# Fitting an antibody Fv to a charged face of ParE

This site on ParE, the toxin of an archaeal type II toxin-antitoxin system, mixes hydrophobic side chains and strand backbone with lysines and glutamates. A binder must cover the nonpolar surface while accommodating charges of both signs.

Target: MTYKAFFTPTFEKQLKQAKKKDKTLSDRLKKSIKKVCENHEAGKPLKHDLKGTRRIHLNPFVLVYSIEGETVAFHYYEHHDKAY

Starting Fv: VH: DVQLQESGPSLVKPSQTLSLTCSVTGDTSWYSYRSWIRKFPGNRLEYMGYVWYLGSTFYNPSLKSRISITRDTSKNQYYLDLNSVTTEDTATYYCANLQNGYWGQGTLVTVSA VL: DIVLTQSPATLSVTPGNSVSLSCRASQSVSNKLHWYQQKSHESPRLLIKFASTLQSGIPSRFSGSGSGTDFTLSINSVETEDFGMYFCQQSYTQLDTFGGGTKLEIK

This is the structural model for those sequences.
């Protein structure tokens, strides 16, 4: 079952910036978002996070999301040296 | 500056296909969803379904055999087709981006012989 | 389907008084409950998103509360432009559902 995506304001800003500055990253983000919506457990649970967030690697970044009902809430991506 | 505008016929005969267009300005993002919702006489609202800019769809199971929602991203237009209509399909039809709470003005479609 | 039951169906109020509108879900929708106002011949206007988040341009006299199954929209000191229909919407499932509405009318 394909889940619907929800984008936080932070992530929406990041998507807009990626579209302007780095088309390759923007395309990779798009593919990762589709993958997670098609299989919401593709990312690994974030250790010690009580919110139930998951991450998927997008080297050199990680994409952080959570599942809420039948939706995937995408929170942000960041460089993996800053990830938890 | 997002605007949504529904267009299409205001009168459709029973057994025909109801076809509506949603024209969108001010939002061309690939992560947007377009929903169709209808309001019946008596103010009951029914969610009909959505299409994602990237192509995935969801349809209300009660309409699944009759409904198709499609898009043309080059025109930023979204389409509703509802087959085999009856008088019970008489309603005001809205297109919307429910993520941001933007609704079109709505178009009344009457199904009558 | 998640059923949203709004009460009361009609609420009569004198301008200046405060009111609370109820929306009850047949199962938990977490905070994925949203409030709209719709006046005659107008499109729905989003007031509150995610149970309690007031939308830009909406007067601060509107507020929302609740989570899970019981939700409340409050209007502090009702003004004449507030009369009309109010309905709730849940987005917890892919099949969005709407409440039957509460008509707010002048007493």
């Amino acid at each position: 079952m394909t889940y619907k995506a929800f984008f936080t304001p932070t992530f929406e800003k990041q998507l807009k910036q990626a579209k302007k500055k780095d088309k390759t990253l923007s395309d990779r983000l798009k593919k990762s978002i589709k993958k997670v919506c098609e299989n919401h457990e593709a990312g690994k649970p974030l250790k010690h996070d009580l919110k139930g967030t998951r991450r998927i690697h997008l080297n050199p970044f990680v994409l952080v999301y959570s599942i809420e009902g039948e939706t995937v809430a995408f929170h942000y991506y960041e460089h993996h040296d800053k990830a938890y | 500056d997002v605007q949504l505008q529904e267009s299409g016929p205001s009168l459709v005969k029973p057994s025909q296909t109801l076809s509506l267009t949603c024209s969108v300005t001010g939002d061309t993002s690939w992560y947007s969803y377009r929903s169709w919702i209808r309001k019946f006489p008596g103010n009951r609202l029914e969610y009909m379904g959505y299409v994602w800019y990237l192509g995935s769809t969801f349809y209300n199971p009660s309409l699944k055999s009759r409904i198709s929602i499609t898009r043309d991203t080059s025109k930023n237009q979204y389409y509703l087709d509802l087959n085999s209509v009856t008088t019970e399909d008489t309603a005001t039809y809205y297109c919307a981006n429910l993520q941001n709470g933007y609704w079109g003005q709505g178009t009344l479609v009457t199904v009558s012989a | 389907d998640i059923v949203l039951t709004q009460s009361p169906a009609t609420l009569s109020v004198t301008p200046g008084n405060s009111v609370s509108l109820s929306c009850r879900a047949s199962q938990s929708v977490s905070n994925k409950l949203h409030w709209y106002q719709q006046k005659s011949h107008e499109s729905p206007r989003l007031l509150i998103k995610f149970a309690s988040t007031l939308q830009s341009g909406i007067p601060s006299r509107f507020s929302g509360s609740g989570s899970g199954t019981d939700f409340t929209l409050s209007i502090n000191s009702v003004e004449t432009e507030d009369f009309g229909m109010y309905f709730c919407q849940q987005s917890y499932t892919q099949l969005d559902t709407f409440g039957g509405g509460t008509k707010l009318e002048i007493k």

All structures and changes in binding were computed, not measured. Binder residues are marked heavy or light and numbered sequentially along each chain; unmarked residues are ParE's. Each trial modified the incumbent, the best design so far.

## 1. Light Y92F/Q94P

Introducing light Y92F/Q94P impaired predicted binding. Light F92 still lay against E68 and G69, but both positions lost backbone hydrogen bonds to E70, and light 94 also let go of M1 and T2. Proline, rigid and lacking an amide hydrogen, may have disturbed the loop's pairing.

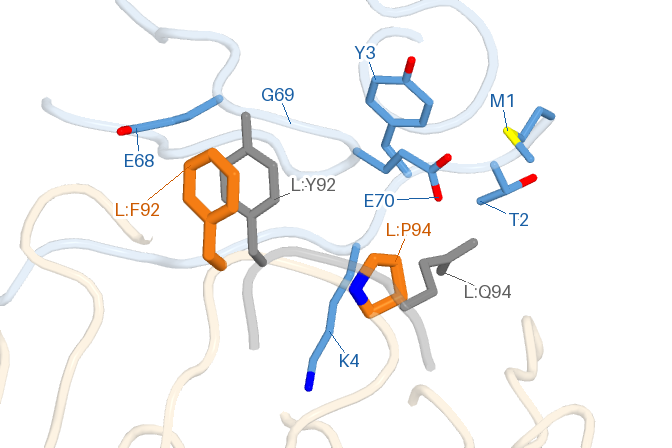
Light Y92F/Q94P near T2 and E68–E70, with old side chains gray, new ones orange and target residues blue. Here and below, any dashes link polar atoms that lie close in one sampled model; the text goes by what most predictions agree on, which may be fewer bonds.

## 2. Heavy Y31W, light K32Y

With heavy Y31W and light K32Y, the modelled complex seemed more tightly bound. The larger ring of heavy W31 kept the contacts with F7, E12 and L15 and reached along the helix to K16 and K19. Light Y32 gave up a salt bridge but still rested on E68. Broader helix coverage plausibly outweighed that loss, and both swaps were kept.

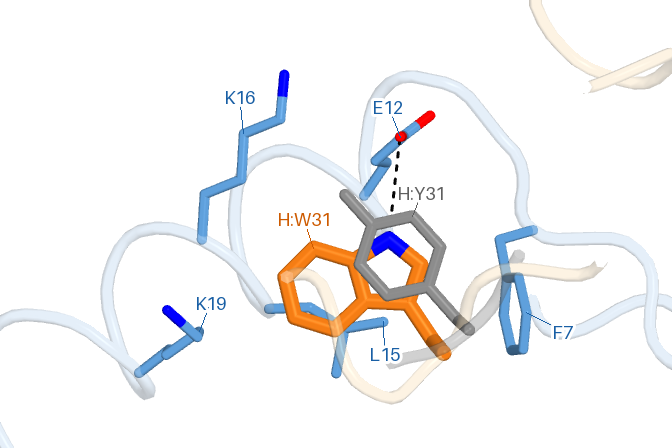
Heavy Y31W beside F7, E12, L15, K16 and K19.

## 3. Heavy Y50T/N100D, light S91R

Heavy Y50T/N100D with light S91R rendered the Fv a far weaker predicted binder. Heavy T50 lost the tyrosine's packing against K4, while light R91 brought positive charge near that lysine. Heavy D100 replaced a hydrogen bond to E12 with a like charge. Lost packing and repulsion probably both contributed.

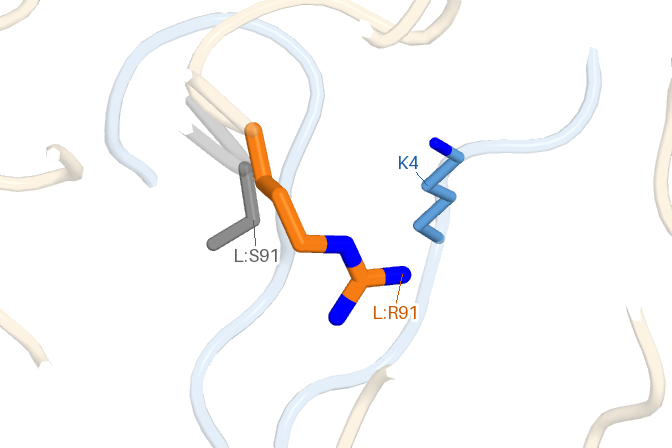
Light S91R beside K4.

## 4. Heavy Y50S/Q99A

Computed binding after heavy Y50S/Q99A deteriorated sharply. Heavy Y50 had covered K4, and heavy Q99 had touched F6 and F7, hydrogen-bonding to the latter's backbone. The variant could not be placed reliably, so blaming those contacts remains an inference.

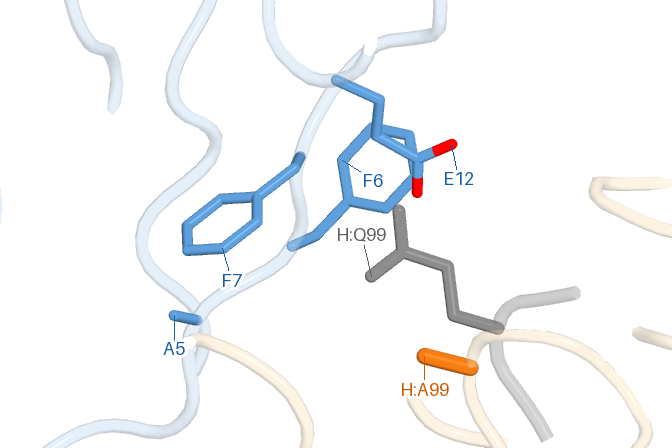
Heavy Q99A with A5, F6, F7 and E12.

## 5. Heavy Y50D, light F50L

The Fv carrying heavy Y50D and light F50L was predicted to underperform the incumbent. Heavy D50 formed a salt bridge with K4, and light L50 still met F6. Charge pairing apparently could not make up for removing two aromatic rings.

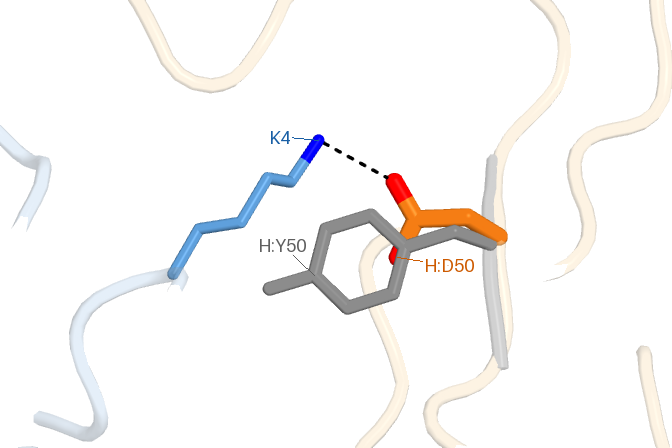
Heavy Y50D beside K4.

## 6. Heavy L54D/N100K

Introducing heavy L54D/N100K improved predicted binding. Heavy D54 traded packing on K30 for a salt bridge with K34, while heavy Y53 took up K30. Heavy K100 turned a hydrogen bond with E12 into a salt bridge. The two ion pairs seemed to outweigh the new lysine's proximity to K16 and some contacts lost by heavy W30. This became the incumbent.

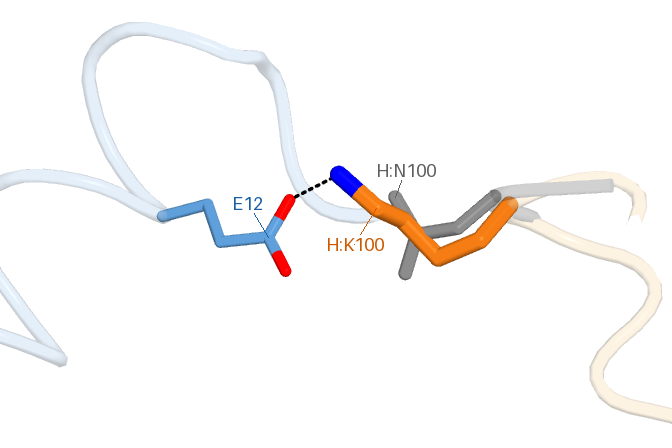
Heavy N100K beside E12.

## 7. Heavy F58Y/L98N, light Y92T

With heavy F58Y/L98N and light Y92T, the computed complex looked tighter. Neither heavy position made lasting contact with ParE, before or after. Light T92 shed the contacts with E68 and G69 but kept the backbone bond to E70. Elsewhere, light S30 met E68, heavy Y47 hydrogen-bonded to K4, and heavy K100 no longer sat near K16. The gain may have been indirect, since contacts at the swapped positions did not explain it. All three swaps carried forward.

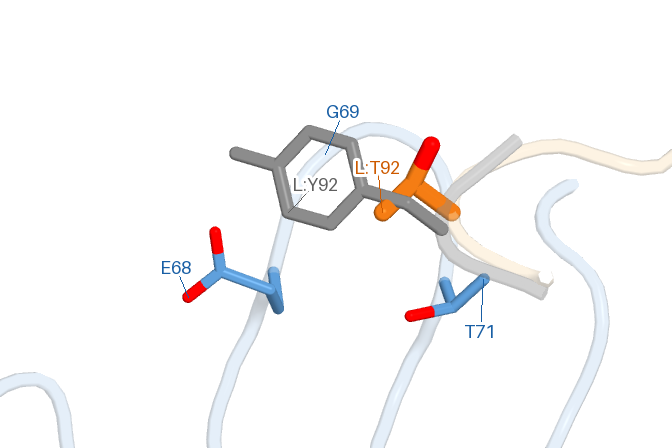
Light Y92T with E68, G69 and T71.

## 8. Heavy Y33M/S56D

Heavy Y33M/S56D made the Fv a weaker binder in the model. Heavy M33 still touched A5 but lost the hydrogen bond to its backbone and the packing against K4. Heavy D56 converted a hydrogen bond with K34 into a salt bridge, a benefit perhaps offset by nearby E38.

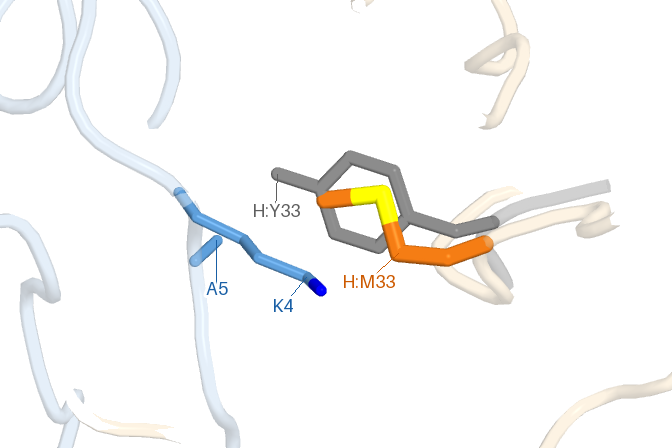
Heavy Y33M beside K4 and A5.

## 9. Heavy Y33F/K100R

Predicted binding after heavy Y33F/K100R deteriorated. Heavy F33 preserved the packing on K4 and A5 but had no hydroxyl for the A5 backbone. Heavy R100 kept the E12 salt bridge while bringing its charge close to K16. Either conservative swap could have been responsible.

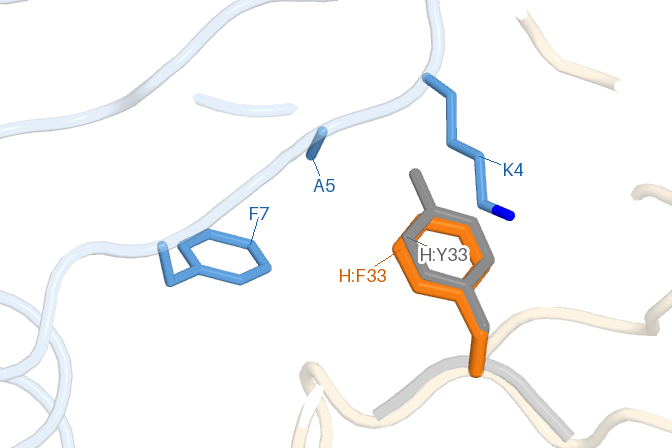
Heavy Y33F with K4, A5 and F7.

## 10. Heavy Y33R/Y53S, light F50I

The variant with heavy Y33R/Y53S and light F50I fell far behind the incumbent in predicted binding. No dependable placement emerged. The swaps removed rings that had covered K4 and A5, K30, and F6, respectively, and arginine near K4 may have added repulsion.

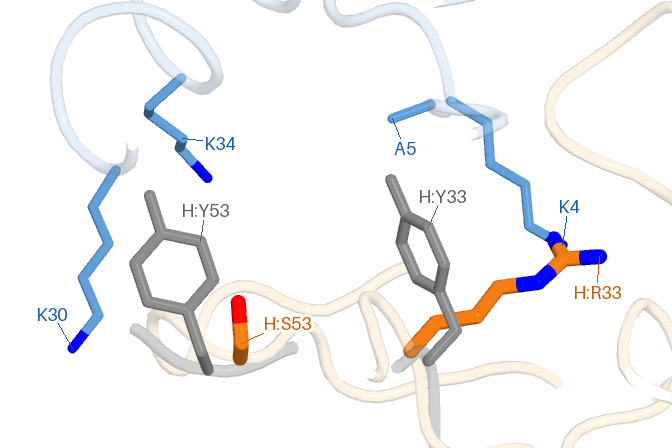
Heavy Y33R/Y53S, superimposed on the incumbent's pose, with K4, A5, K30 and K34.

## 11. Heavy W31Y/D54L/Q99R

Introducing heavy W31Y/D54L/Q99R severely impaired modelled binding and left the geometry uncertain. Two swaps were reversions, removing the indole that reached K16 and the carboxylate paired with K34. The third put a bulky cation where glutamine had bonded to the A5 backbone. Their costs could not be separated.

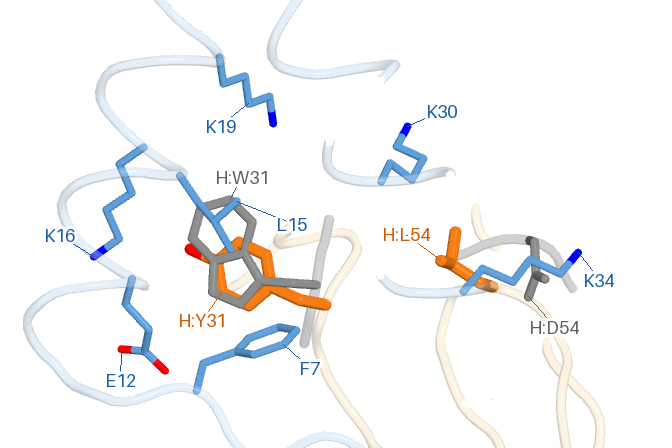
Heavy W31Y/D54L with F7, E12, L15, K16, K30 and K34.

## 12. Heavy Y33L, light S30G/K49Y

With heavy Y33L and light S30G/K49Y, the predicted complex seemed looser. Heavy L33 retained K4 but lost A5, and light G30 only grazed E68. New packing of light Y49 against P9 did not compensate. Like methionine and phenylalanine, leucine could not supply the tyrosine's hydrogen bond, suggesting a shared weakness.

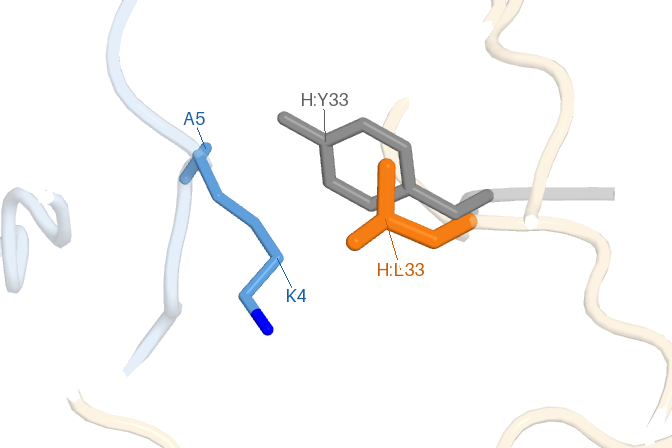
Heavy Y33L beside K4 and A5.

## 13. Heavy W52M/Y53I

Heavy W52M/Y53I left the Fv with much lower predicted affinity. Heavy W52 had spanned strand residues A5 and F7 and helix residues I33, K34 and C37, while heavy Y53 held K30. Neither replacement kept a stable contact, probably because aliphatic chains could not cover the same broad surface.

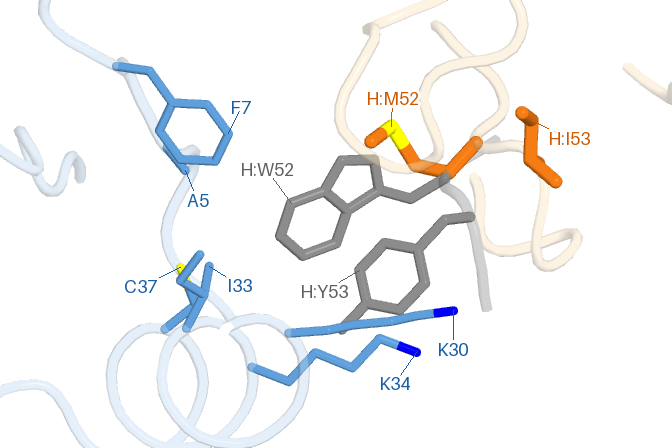
Heavy W52M/Y53I with A5, F7, K30, I33, K34 and C37.

## 14. Heavy Y50D, light T92D

After heavy Y50D and light T92D, computed binding fell steeply, with no trustworthy pose. The ring against K4 was gone again, and light D92 would presumably have faced repulsion from E68 and E70.

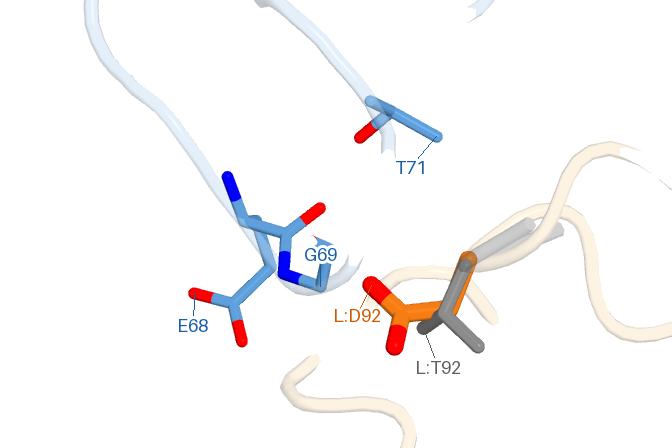
Light T92D, superimposed on the incumbent's pose, with E68, G69 and T71.

## 15. Heavy W31Y/Y53P, light Q94L

The Fv bearing heavy W31Y/Y53P and light Q94L was predicted to underperform the incumbent by a wide margin. Heavy Y31 lost K16 and the hydrogen bond to E12, heavy P53 released K30, and neighbouring heavy W52 lost I33. Light L94 exchanged its bond to T2 for packing on M1, Y3, K4 and E70, apparently too little to offset the losses along the helices.

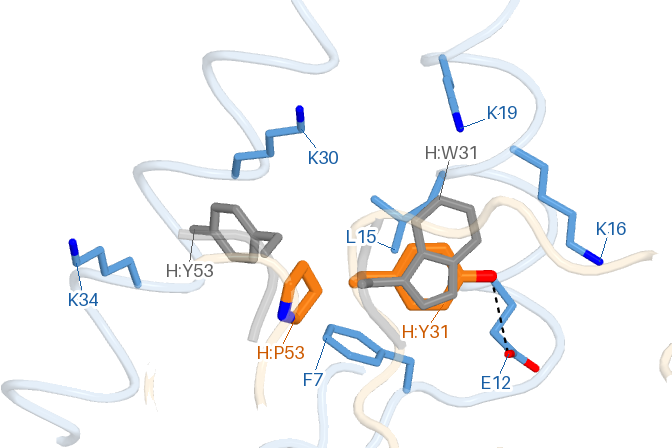
Heavy W31Y/Y53P with F7, E12, L15, K16 and K30.

## What this target wants

The best design came from trial 7, with predicted binding far better than the start. It carried heavy Y31W/L54D/F58Y/L98N/N100K and light K32Y/Y92T.

Final Fv: VH: DVQLQESGPSLVKPSQTLSLTCSVTGDTSWWSYRSWIRKFPGNRLEYMGYVWYDGSTYYNPSLKSRISITRDTSKNQYYLDLNSVTTEDTATYYCANNQKGYWGQGTLVTVSA VL: DIVLTQSPATLSVTPGNSVSLSCRASQSVSNYLHWYQQKSHESPRLLIKFASTLQSGIPSRFSGSGSGTDFTLSINSVETEDFGMYFCQQSTTQLDTFGGGTKLEIK

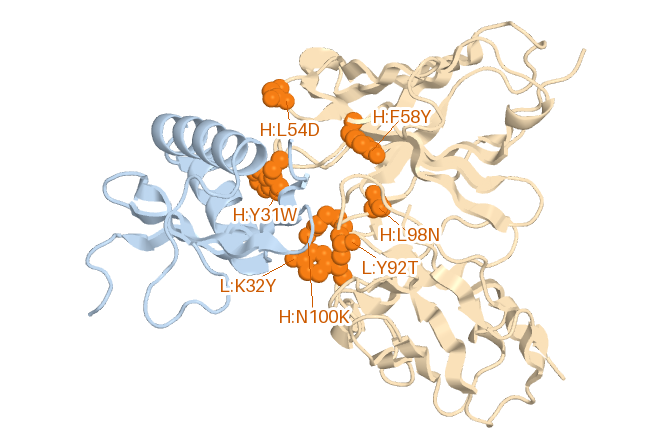
The final complex, with ParE pale blue, the Fv pale orange and side chains that differ from the start as orange spheres.

Swaps always came in groups, so individual preferences are inferred. The predictions favored an aromatic core: tryptophans at heavy 31 and 52 over F7, L15 and I33, tyrosines at heavy 50 and 53 against K4 and K30, and light F50 on F6. At heavy 33 they favored tyrosine, whose hydroxyl reached the A5 backbone.

Around that core, they favored matched charges, heavy D54 for K34 and heavy K100 for E12, along with a small neutral residue at light 92 bonding through its backbone to E70, and glutamine at light 94 for T2. They disfavored trading core rings for smaller or charged side chains, placing proline at heavy 53 or light 94, and adding like charges near K4, E12 or the E68–E70 stretch.